Q: What chemical problem does this site on LolB, an outer-membrane lipoprotein from Hydrogenophilus, pose for a binder?

A: It consists mostly of strands and loops, where small and nonpolar residues lie among charged ones. A binder has to cover the nonpolar surface while satisfying the polar groups it takes out of water. All structures and binding effects here are computed predictions, not measurements.

Q: The target sequence is: MNRQGSDRLGTSLFGLTRLRLAWAVRVRWRVALLGLLATGIAGCSSFPSPPPRRVDSTSPASVAAIPVRFYVEGRFAAQHEAEGISGRFVWQRTAPHQETWQLISPTGNEVAQLTVTGHDATLTVPGQPSRTAPNPETLVEPLLGFALPPWTTWRAALWGWRPVDTNPPAVEPVAHESTHALGWTWRWSDRDPNGWPRRIEISRGDTRLILVVETRQGSES

The starting binder, a nanobody, is: QVQLQESGGGLVQAGDSLRLSCAASGRTIRDYSMGWFRQAPGKEREFVAASALNDNYADSVKGRFTISRNNAKNTVYLQMNSLKPEDTAVYYCVAADIFDFYLVRYPDEYEYWGQGTQVTVSS

Computed backbone of the complex, before any changes:
Amino acid sequence: MNRQGSDRLGTSLFGLTRLRLAWAVRVRWRVALLGLLATGIAGCSSFPSPPPRRVDSTSPASVAAIPVRFYVEGRFAAQHEAEGISGRFVWQRTAPHQETWQLISPTGNEVAQLTVTGHDATLTVPGQPSRTAPNPETLVEPLLGFALPPWTTWRAALWGWRPVDTNPPAVEPVAHESTHALGWTWRWSDRDPNGWPRRIEISRGDTRLILVVETRQGSES
Amino acid sequence: QVQLQESGGGLVQAGDSLRLSCAASGRTIRDYSMGWFRQAPGKEREFVAASALNDNYADSVKGRFTISRNNAKNTVYLQMNSLKPEDTAVYYCVAADIFDFYLVRYPDEYEYWGQGTQVTVSS
Repeated sequence: MNRQGSDRLGTSLFGLTRLRLAWAVRVRWRVALLGLLATGIAGCSSFPSPPPRRVDSTSPASVAAIPVRFYVEGRFAAQHEAEGISGRFVWQRTAPHQETWQLISPTGNEVAQLTVTGHDATLTVPGQPSRTAPNPETLVEPLLGFALPPWTTWRAALWGWRPVDTNPPAVEPVAHESTHALGWTWRWSDRDPNGWPRRIEISRGDTRLILVVETRQGSES
Repeated sequence: QVQLQESGGGLVQAGDSLRLSCAASGRTIRDYSMGWFRQAPGKEREFVAASALNDNYADSVKGRFTISRNNAKNTVYLQMNSLKPEDTAVYYCVAADIFDFYLVRYPDEYEYWGQGTQVTVSS
């Protein structure tokens, strides 16, 4: 009788990836310990205000343009089947083709950084060699353990733009509560006057991702 | 602080159904993984079901039990059909912030626990 197989199934499905282990093992420490440091990054205070809002008194049908430079931070949770990953994120665009994402554990430790520069993406995980690929999703999907929507469409969706099932796929600056496109269900809620959502939910089958944006700063230049 | 209060337990016969309810107070449950664990006398706590980002069930209850929630009423439910004597246990409602948990089936992931409700299934 091989009891090891049953226990291994349960324990190996712990998400023994370093990212999942770093987040699950150390109890619910207060995320606020390093949230203060992340919000204190001096760079975010240098961004100008978001673009002026187009005001519609009764039905905001449009979403403001994505700022050329921005700083966004918040919390995320994702689950595939019985295994999840959660924490905080910081997402910045400092130039048209220079973006970084930092994934931060609930205890405040950086667990991964994704840099997208021009034609390449680089993923850095502490204690591992950096990995580079032309598409960010190919680097991030193994880290998460499940597939993601194409980088360009899901990026726009985080600003509340609607993905559309066209050929080729496109995004539109139209405010919706939900839509189904590219095989995914997309939900947005708590939009500000620019139409930018505080809460974004993305799901397909047994995969669900929720982001809650806590800070958005940006400029058009 | 989240406080959880279970109800709906009782004594039933094998094959019967019960519906457990868990009323939450203190915080809205929208951003919480809500679930149920059970503990029979002399045994470890056992995962039953969770409504986190997705619904998840222990193999022993799949197809018989259904978890559901009503965020507007701040309540989670466990519909238990085709009950068996081995389902006899104290059932605990549990909650964890979805932004601070990782393993849905592990009791240490859940910060908040109810007082439990007894379910007894006679043969």

Numbering runs sequentially along each chain, with no antibody scheme. In the binder's CDR3, Y102 rests against target A24 and G84 and shares a backbone hydrogen bond with G84. Would Y102S mature affinity?

A: Yes, predicted affinity rises greatly, and this variant becomes the baseline. Serine gives up the packing but keeps the backbone bond, and the binder shifts. Removing the bulky ring may let the loop settle better against the target strand.

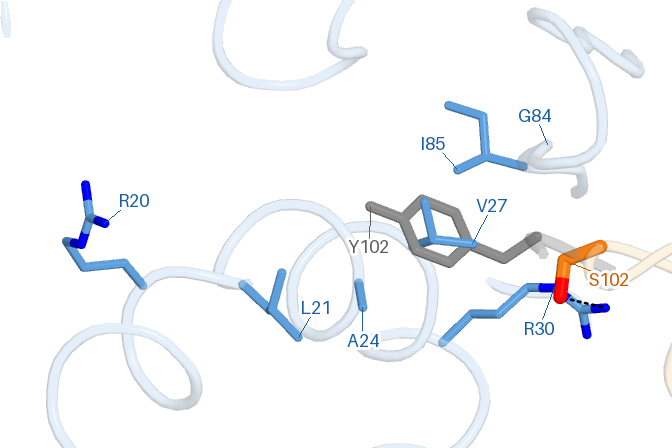
Y102S is shown with the old side chain gray, the new one orange, and target residues including A24, G84 and I85 blue. Here and below, any dashes link polar atoms that lie close in one sampled model; the text goes by what most predictions agree on, which may be fewer bonds.

Q: Binder I98, in CDR3, lies against target A77. How does I98F affect the favourability of binding?

A: It drops sharply in the prediction, so I98 stays. Phenylalanine meets target I210 instead of A77, suggesting that the ring cannot sit where isoleucine does.

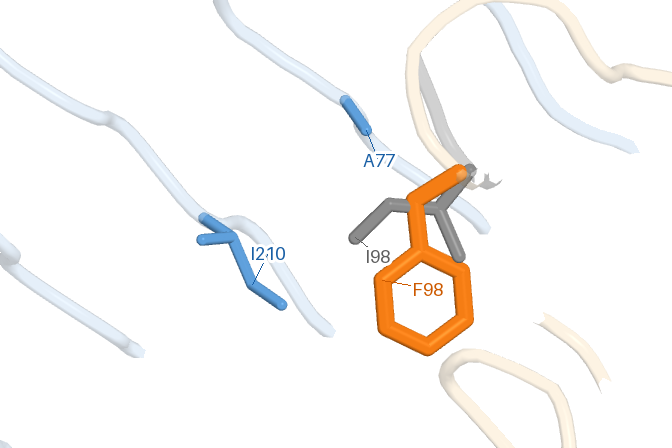
I98F is shown with target A77 and I210, the old binder laid onto the new pose.

Q: Binder N56, in CDR2, touches target A82. Evaluate N56L together with I98L, at that A77 contact: better binder, worse or equivalent?

A: A much worse binder, as modelled, and neither is kept. L56 still meets A82, but L98 only grazes target A77, S86 and I210. The binder moves, and its V104 loses hold of A82. Either substitution could be responsible.

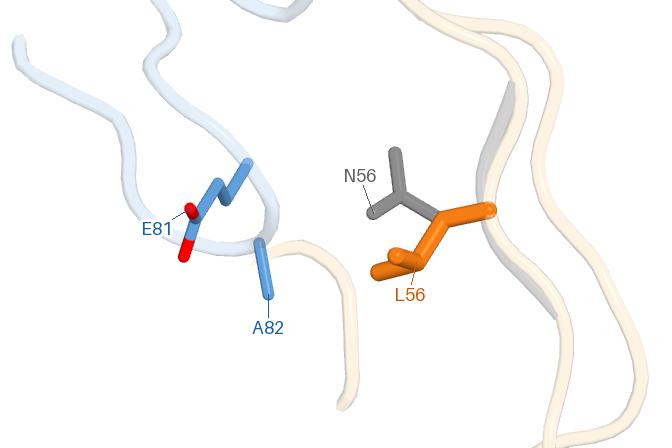
N56L is shown with target E81 and A82, the old binder laid onto the new pose.

Q: In CDR2, L53 nestles among target A77, A78, Q79, R208 and I210, its backbone bonding to Q79 and R208. In CDR3, D100 skims target S86 and P106. Does L53V with D100Q reduce affinity?

A: Yes, predicted affinity falls steeply, and the baseline stands. V53 loses the A78 contact and the bond to R208, Q100 stays peripheral, and binder V104 parts from target A82. Valine may be too short, though its effect is not isolated.

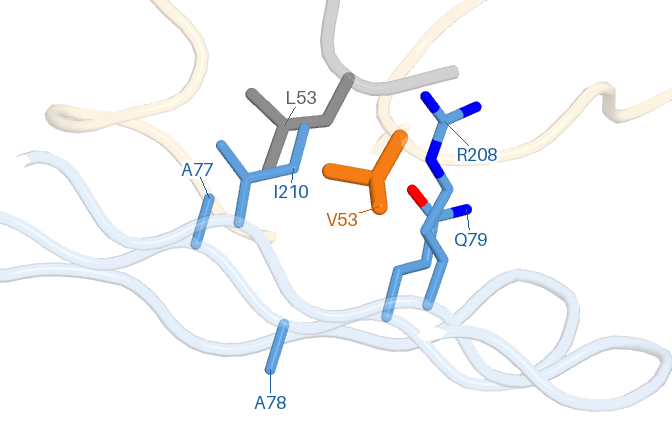
L53V is shown with target A77, A78, Q79, R208 and I210.

Q: In CDR3, F99 covers target R75, F76, A77 and V212, its backbone bonding to S86, while L103 brushes target A82 and E83. Is F99M with L103M a gain or a loss?

A: A large predicted loss, so both are dropped. The binder cannot be placed reliably, leaving no new contacts to read. Losing the broad ring at 99 is a plausible cause, but L103M may contribute.

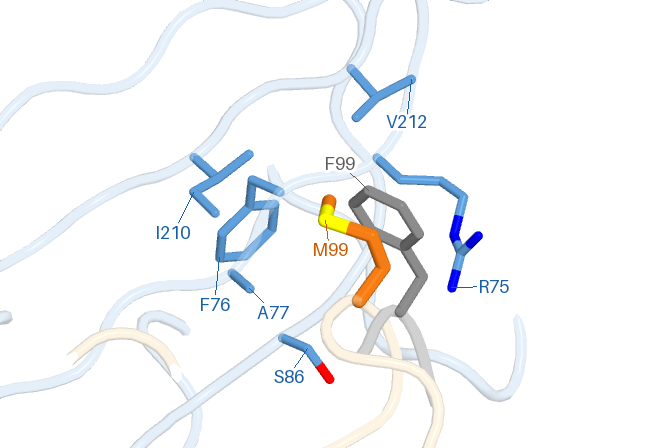
F99M is shown with target residues including R75, F76, A77 and V212.

Q: In the baseline's CDR2, N54 hydrogen-bonds to target Q79 and the backbones of E81 and D206. Would N54G count as affinity-maturing?

A: No, it erodes predicted affinity and is set aside. Glycine hardly reaches target Q79 and R208, and the binder repositions. The lost side-chain bonds probably help hold this baseline in place.

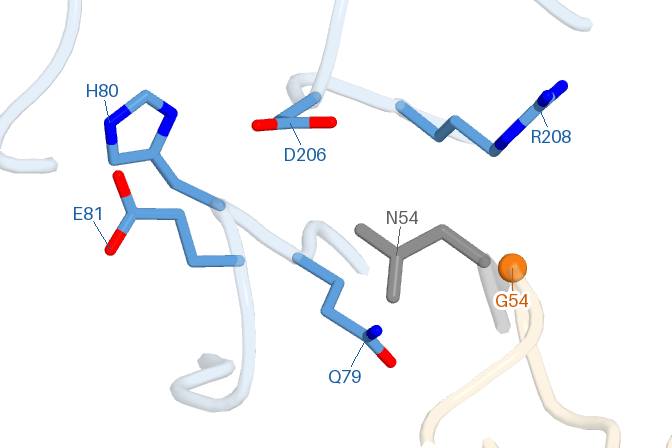
N54G is shown with target Q79, H80, E81, D206 and R208.

Q: How does favourability respond if that same hydrogen-bonding asparagine is replaced through N54L?

A: It goes down in the model, so N54 remains. Leucine lies against target Q79, H80, E81, D206 and T207, and its backbone bonds to Q79. The binder shifts, however, and its V104 loses a backbone bond to target A82. Here the added packing apparently fails to repay the lost bonds.

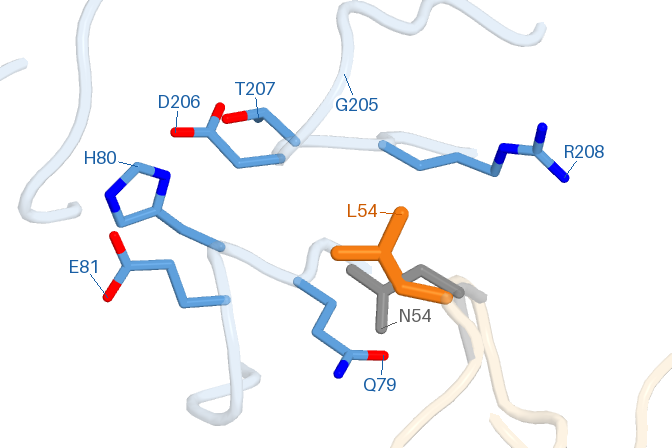
N54L is shown with target residues including Q79, E81, D206 and T207, the old binder laid onto the new pose.

Q: Binder F99 covers the patch around target F76, and the backbone of nearby binder F101 bonds to target S86. Is F99R with F101V better, worse or equivalent?

A: Far worse by prediction, and the baseline is unchanged. No dependable arrangement emerges. Arginine may suit that patch poorly, with the positive target R75 at hand, but both rings disappear together, so the cause is unresolved.

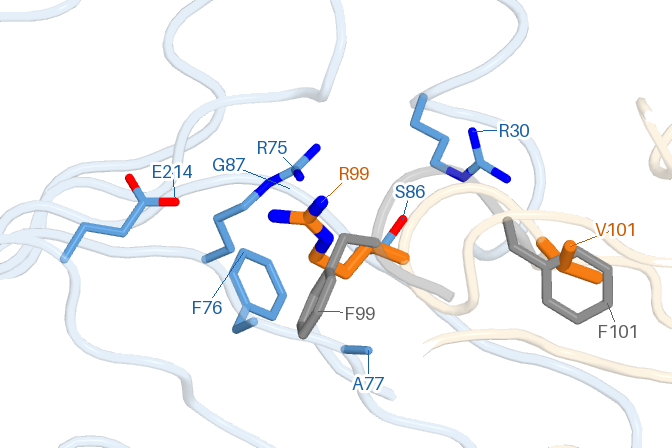
F99R and F101V are shown with target residues including R75, F76 and S86, the variant laid onto the earlier design's pose.

Q: In CDR3, V104 touches target A82 and pairs with its backbone. Does V104F reduce affinity?

A: Yes, computed affinity decreases greatly, and valine stays. The ring still touches A82, but the backbone bond goes, as does the one between binder S102 and target G84. The extra bulk probably pushes the loop out of alignment.

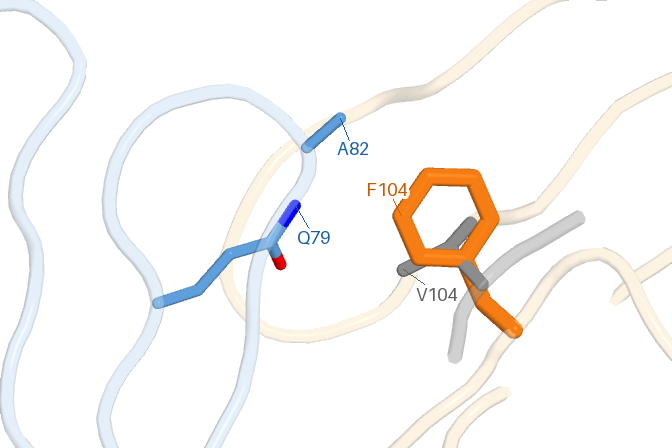
V104F is shown with target Q79 and A82.

Q: Binder N56 also leans on target A82. Is N56E a gain or a loss?

A: A large loss in the prediction, so it is not kept. Glutamate retains the packing and adds hydrogen bonds to target Q79 and the A82 backbone. These contacts do not explain the result.

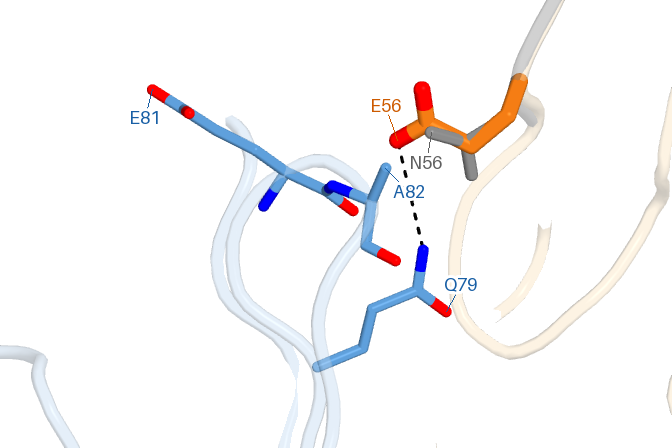
N56E is shown with target Q79, E81 and A82, the old binder laid onto the new pose.

Q: Return to binder N54, with its bonds to target Q79, E81 and D206. Would N54Y mature affinity?

A: No, it severely erodes expected affinity, and the baseline holds. The modelled complex is too uncertain to interpret, though tyrosine may simply be too large here.

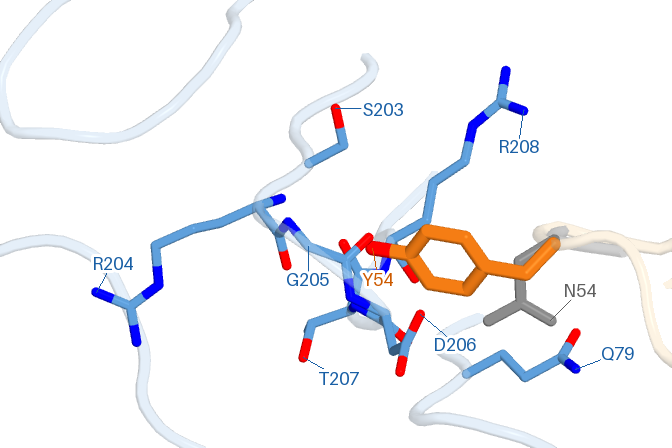
N54Y is shown with target residues including Q79, D206 and R208, the variant laid onto the earlier design's pose.

Q: In CDR3, I98 sits on target A77, and R105 lightly touches target A82. What does I98T with R105H do to favourability?

A: It falls a long way in the prediction, and neither is carried forward. The binder has no trustworthy placement. A smaller, polar threonine may serve the A77 contact poorly, but R105H cannot be excluded.

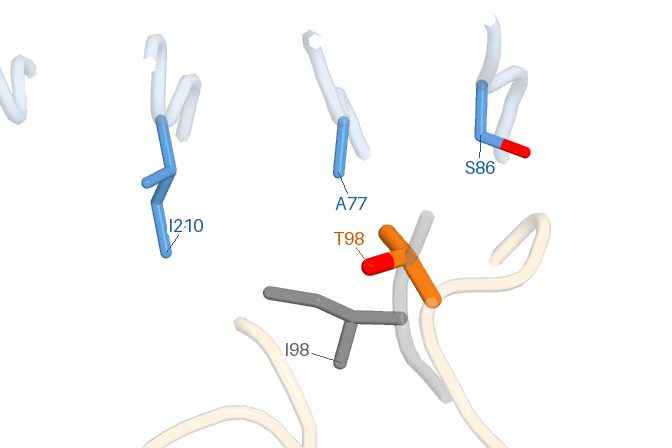
I98T is shown with target A77, S86 and I210, the variant laid onto the earlier design's pose.

Q: Binder L103 makes only glancing contact with target A82 and E83. Evaluate L103G: better, worse or equivalent?

A: A better binder, as predicted, and L103G joins Y102S in the baseline. Glycine just brushes target A82, E83 and G84. The binder shifts, its N54 gaining packing and a backbone bond with target Q79 while its R30 loses a bond to target S189. Glycine's flexibility or small size may ease the loop's fit.

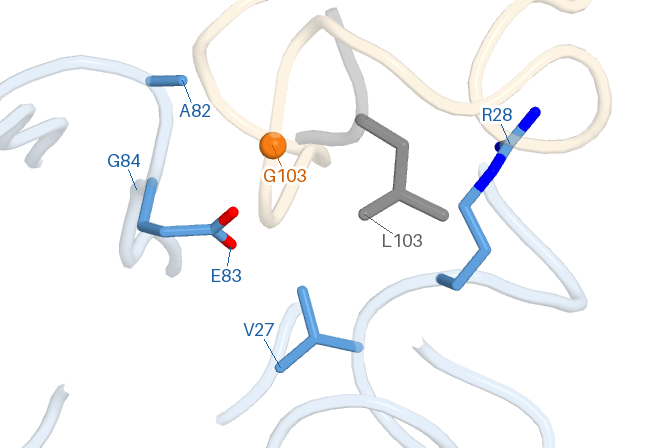
L103G is shown with target V27, R28, A82, E83 and G84.

Q: Binder N54 now has those Q79 contacts and a bond to the backbone of target D206. Y106, in CDR3, scarcely meets target E83. Does N54L with Y106F reduce affinity?

A: No, predicted affinity increases, and both enter the baseline. L54 keeps the backbone bond to Q79 and fits against target Q79, D206, T207 and R208, while F106 has no consistent target contact. N54L alone is unfavourable on the earlier baseline, so the difference could reflect L103G, Y106F or both.

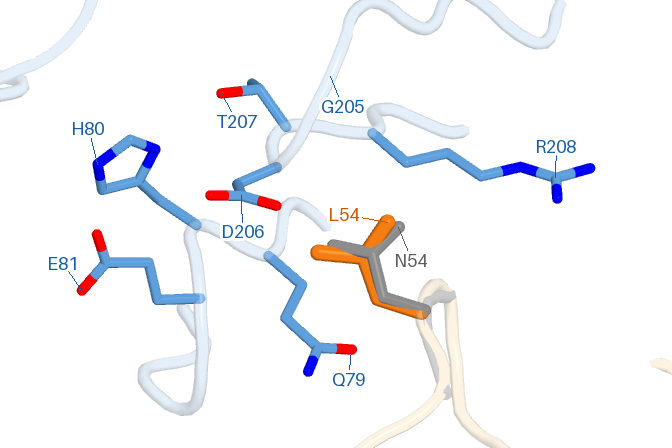
N54L is shown with target residues including Q79, D206, T207 and R208, the old binder laid onto the new pose.

Q: Binder F101 now rests on target G84, its backbone bonding to S86. Is F101Y a gain or a loss?

A: A heavy predicted loss, so F101 stays. Tyrosine keeps the bond but loses the G84 packing. In CDR2, L54 also loses target T207, and N56 loses target E81 and A82. The added hydroxyl may be hard to accommodate.

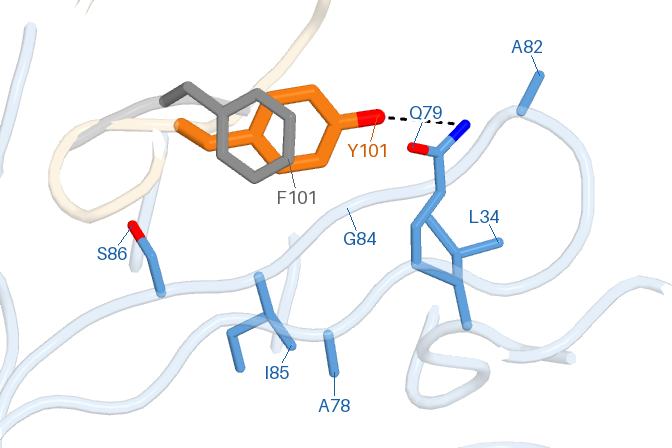
F101Y is shown with target residues including G84, I85 and S86.

Q: Would F101L, at the same contact with target G84 and S86, be affinity-maturing?

A: No, modelled affinity erodes greatly, and the baseline stands. Leucine only skims S86, the binder moves, and its N56 and V104 lose contacts around target A82. Together with F101Y, this suggests a need for a flat, nonpolar ring.

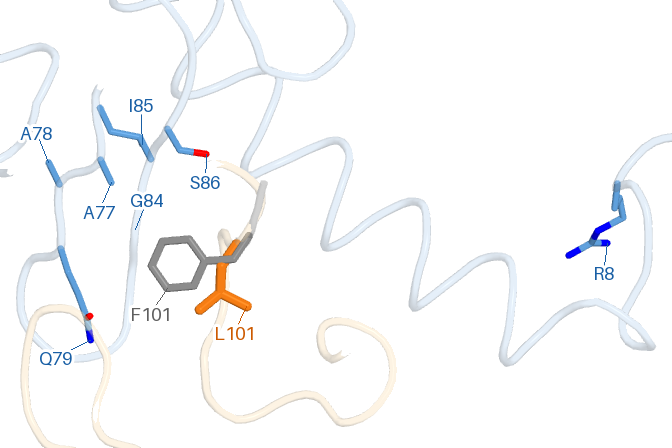
F101L is shown with target residues including Q79, G84 and S86.

Q: Binder L54 lies against target Q79 and D206 through R208, and binder S102 pairs with the backbone of target G84. How does L54G with S102L affect favourability?

A: It goes down steeply in the prediction, and neither is adopted. No reliable bound structure results. Lost packing at 54 and renewed bulk at 102 are both plausible causes.

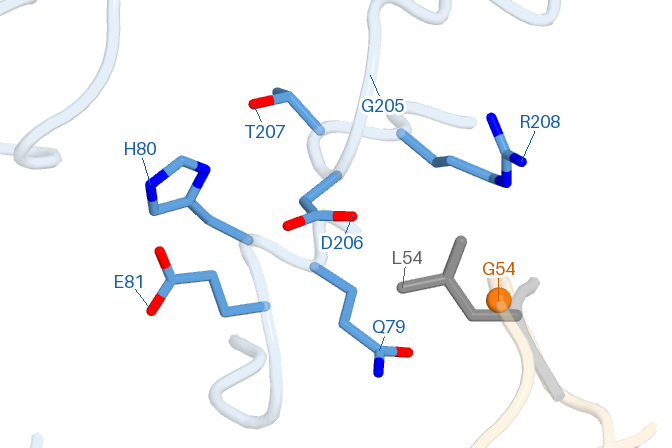
L54G is shown with target residues including Q79, D206, T207 and R208.

Q: Which design is best overall?

A: The one carrying N54L, Y102S, L103G and Y106F. It is predicted to bind far better than the start, with a confidently modelled interface. Its sequence is: QVQLQESGGGLVQAGDSLRLSCAASGRTIRDYSMGWFRQAPGKEREFVAASALLDNYADSVKGRFTISRNNAKNTVYLQMNSLKPEDTAVYYCVAADIFDFSGVRFPDEYEYWGQGTQVTVSS

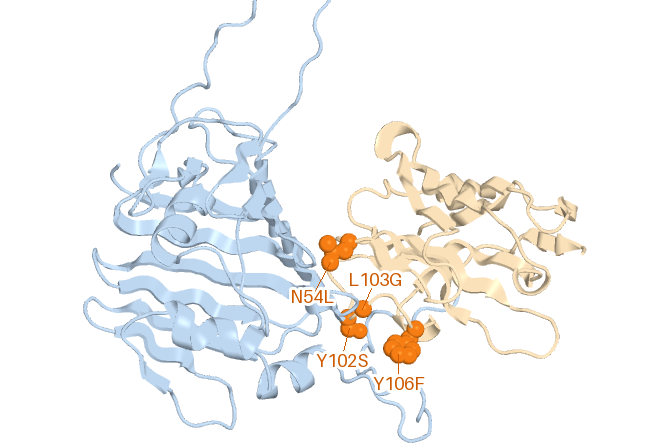
The whole final complex is shown with the target pale blue, the binder pale orange, and side chains that differ from the start as orange spheres.

Q: What does this target want from a binder?

A: The predictions favour nonpolar packing on its strands: binder L53 across target A77 to Q79 and R208 to I210, I98 on A77, the F99 ring over R75 to A77 and V212, and the F101 ring on G84. Single substitutions support isoleucine at 98 and phenylalanine at 101, whereas the case for L53 and F99 rests on contacts and paired substitutions.

They also favour a CDR3 whose backbone bonds to target S86, G84 and A82, with small residues at binder positions 102 and 103 and a compact valine at 104. Binder N56 bonds to target Q79 and E81, and binder D31 forms a salt bridge with target R199, though no variant tests that bridge. Position 54 may depend on context, with leucine favoured only alongside G103 and F106.

The predictions argue against aromatic bulk at binder positions 54, 98, 102 and 104, glycine at 54, glutamate at 56, and tyrosine or leucine at 101. They tend to penalise changes that disturb the backbone pairing with target A82, even when new contacts appear elsewhere.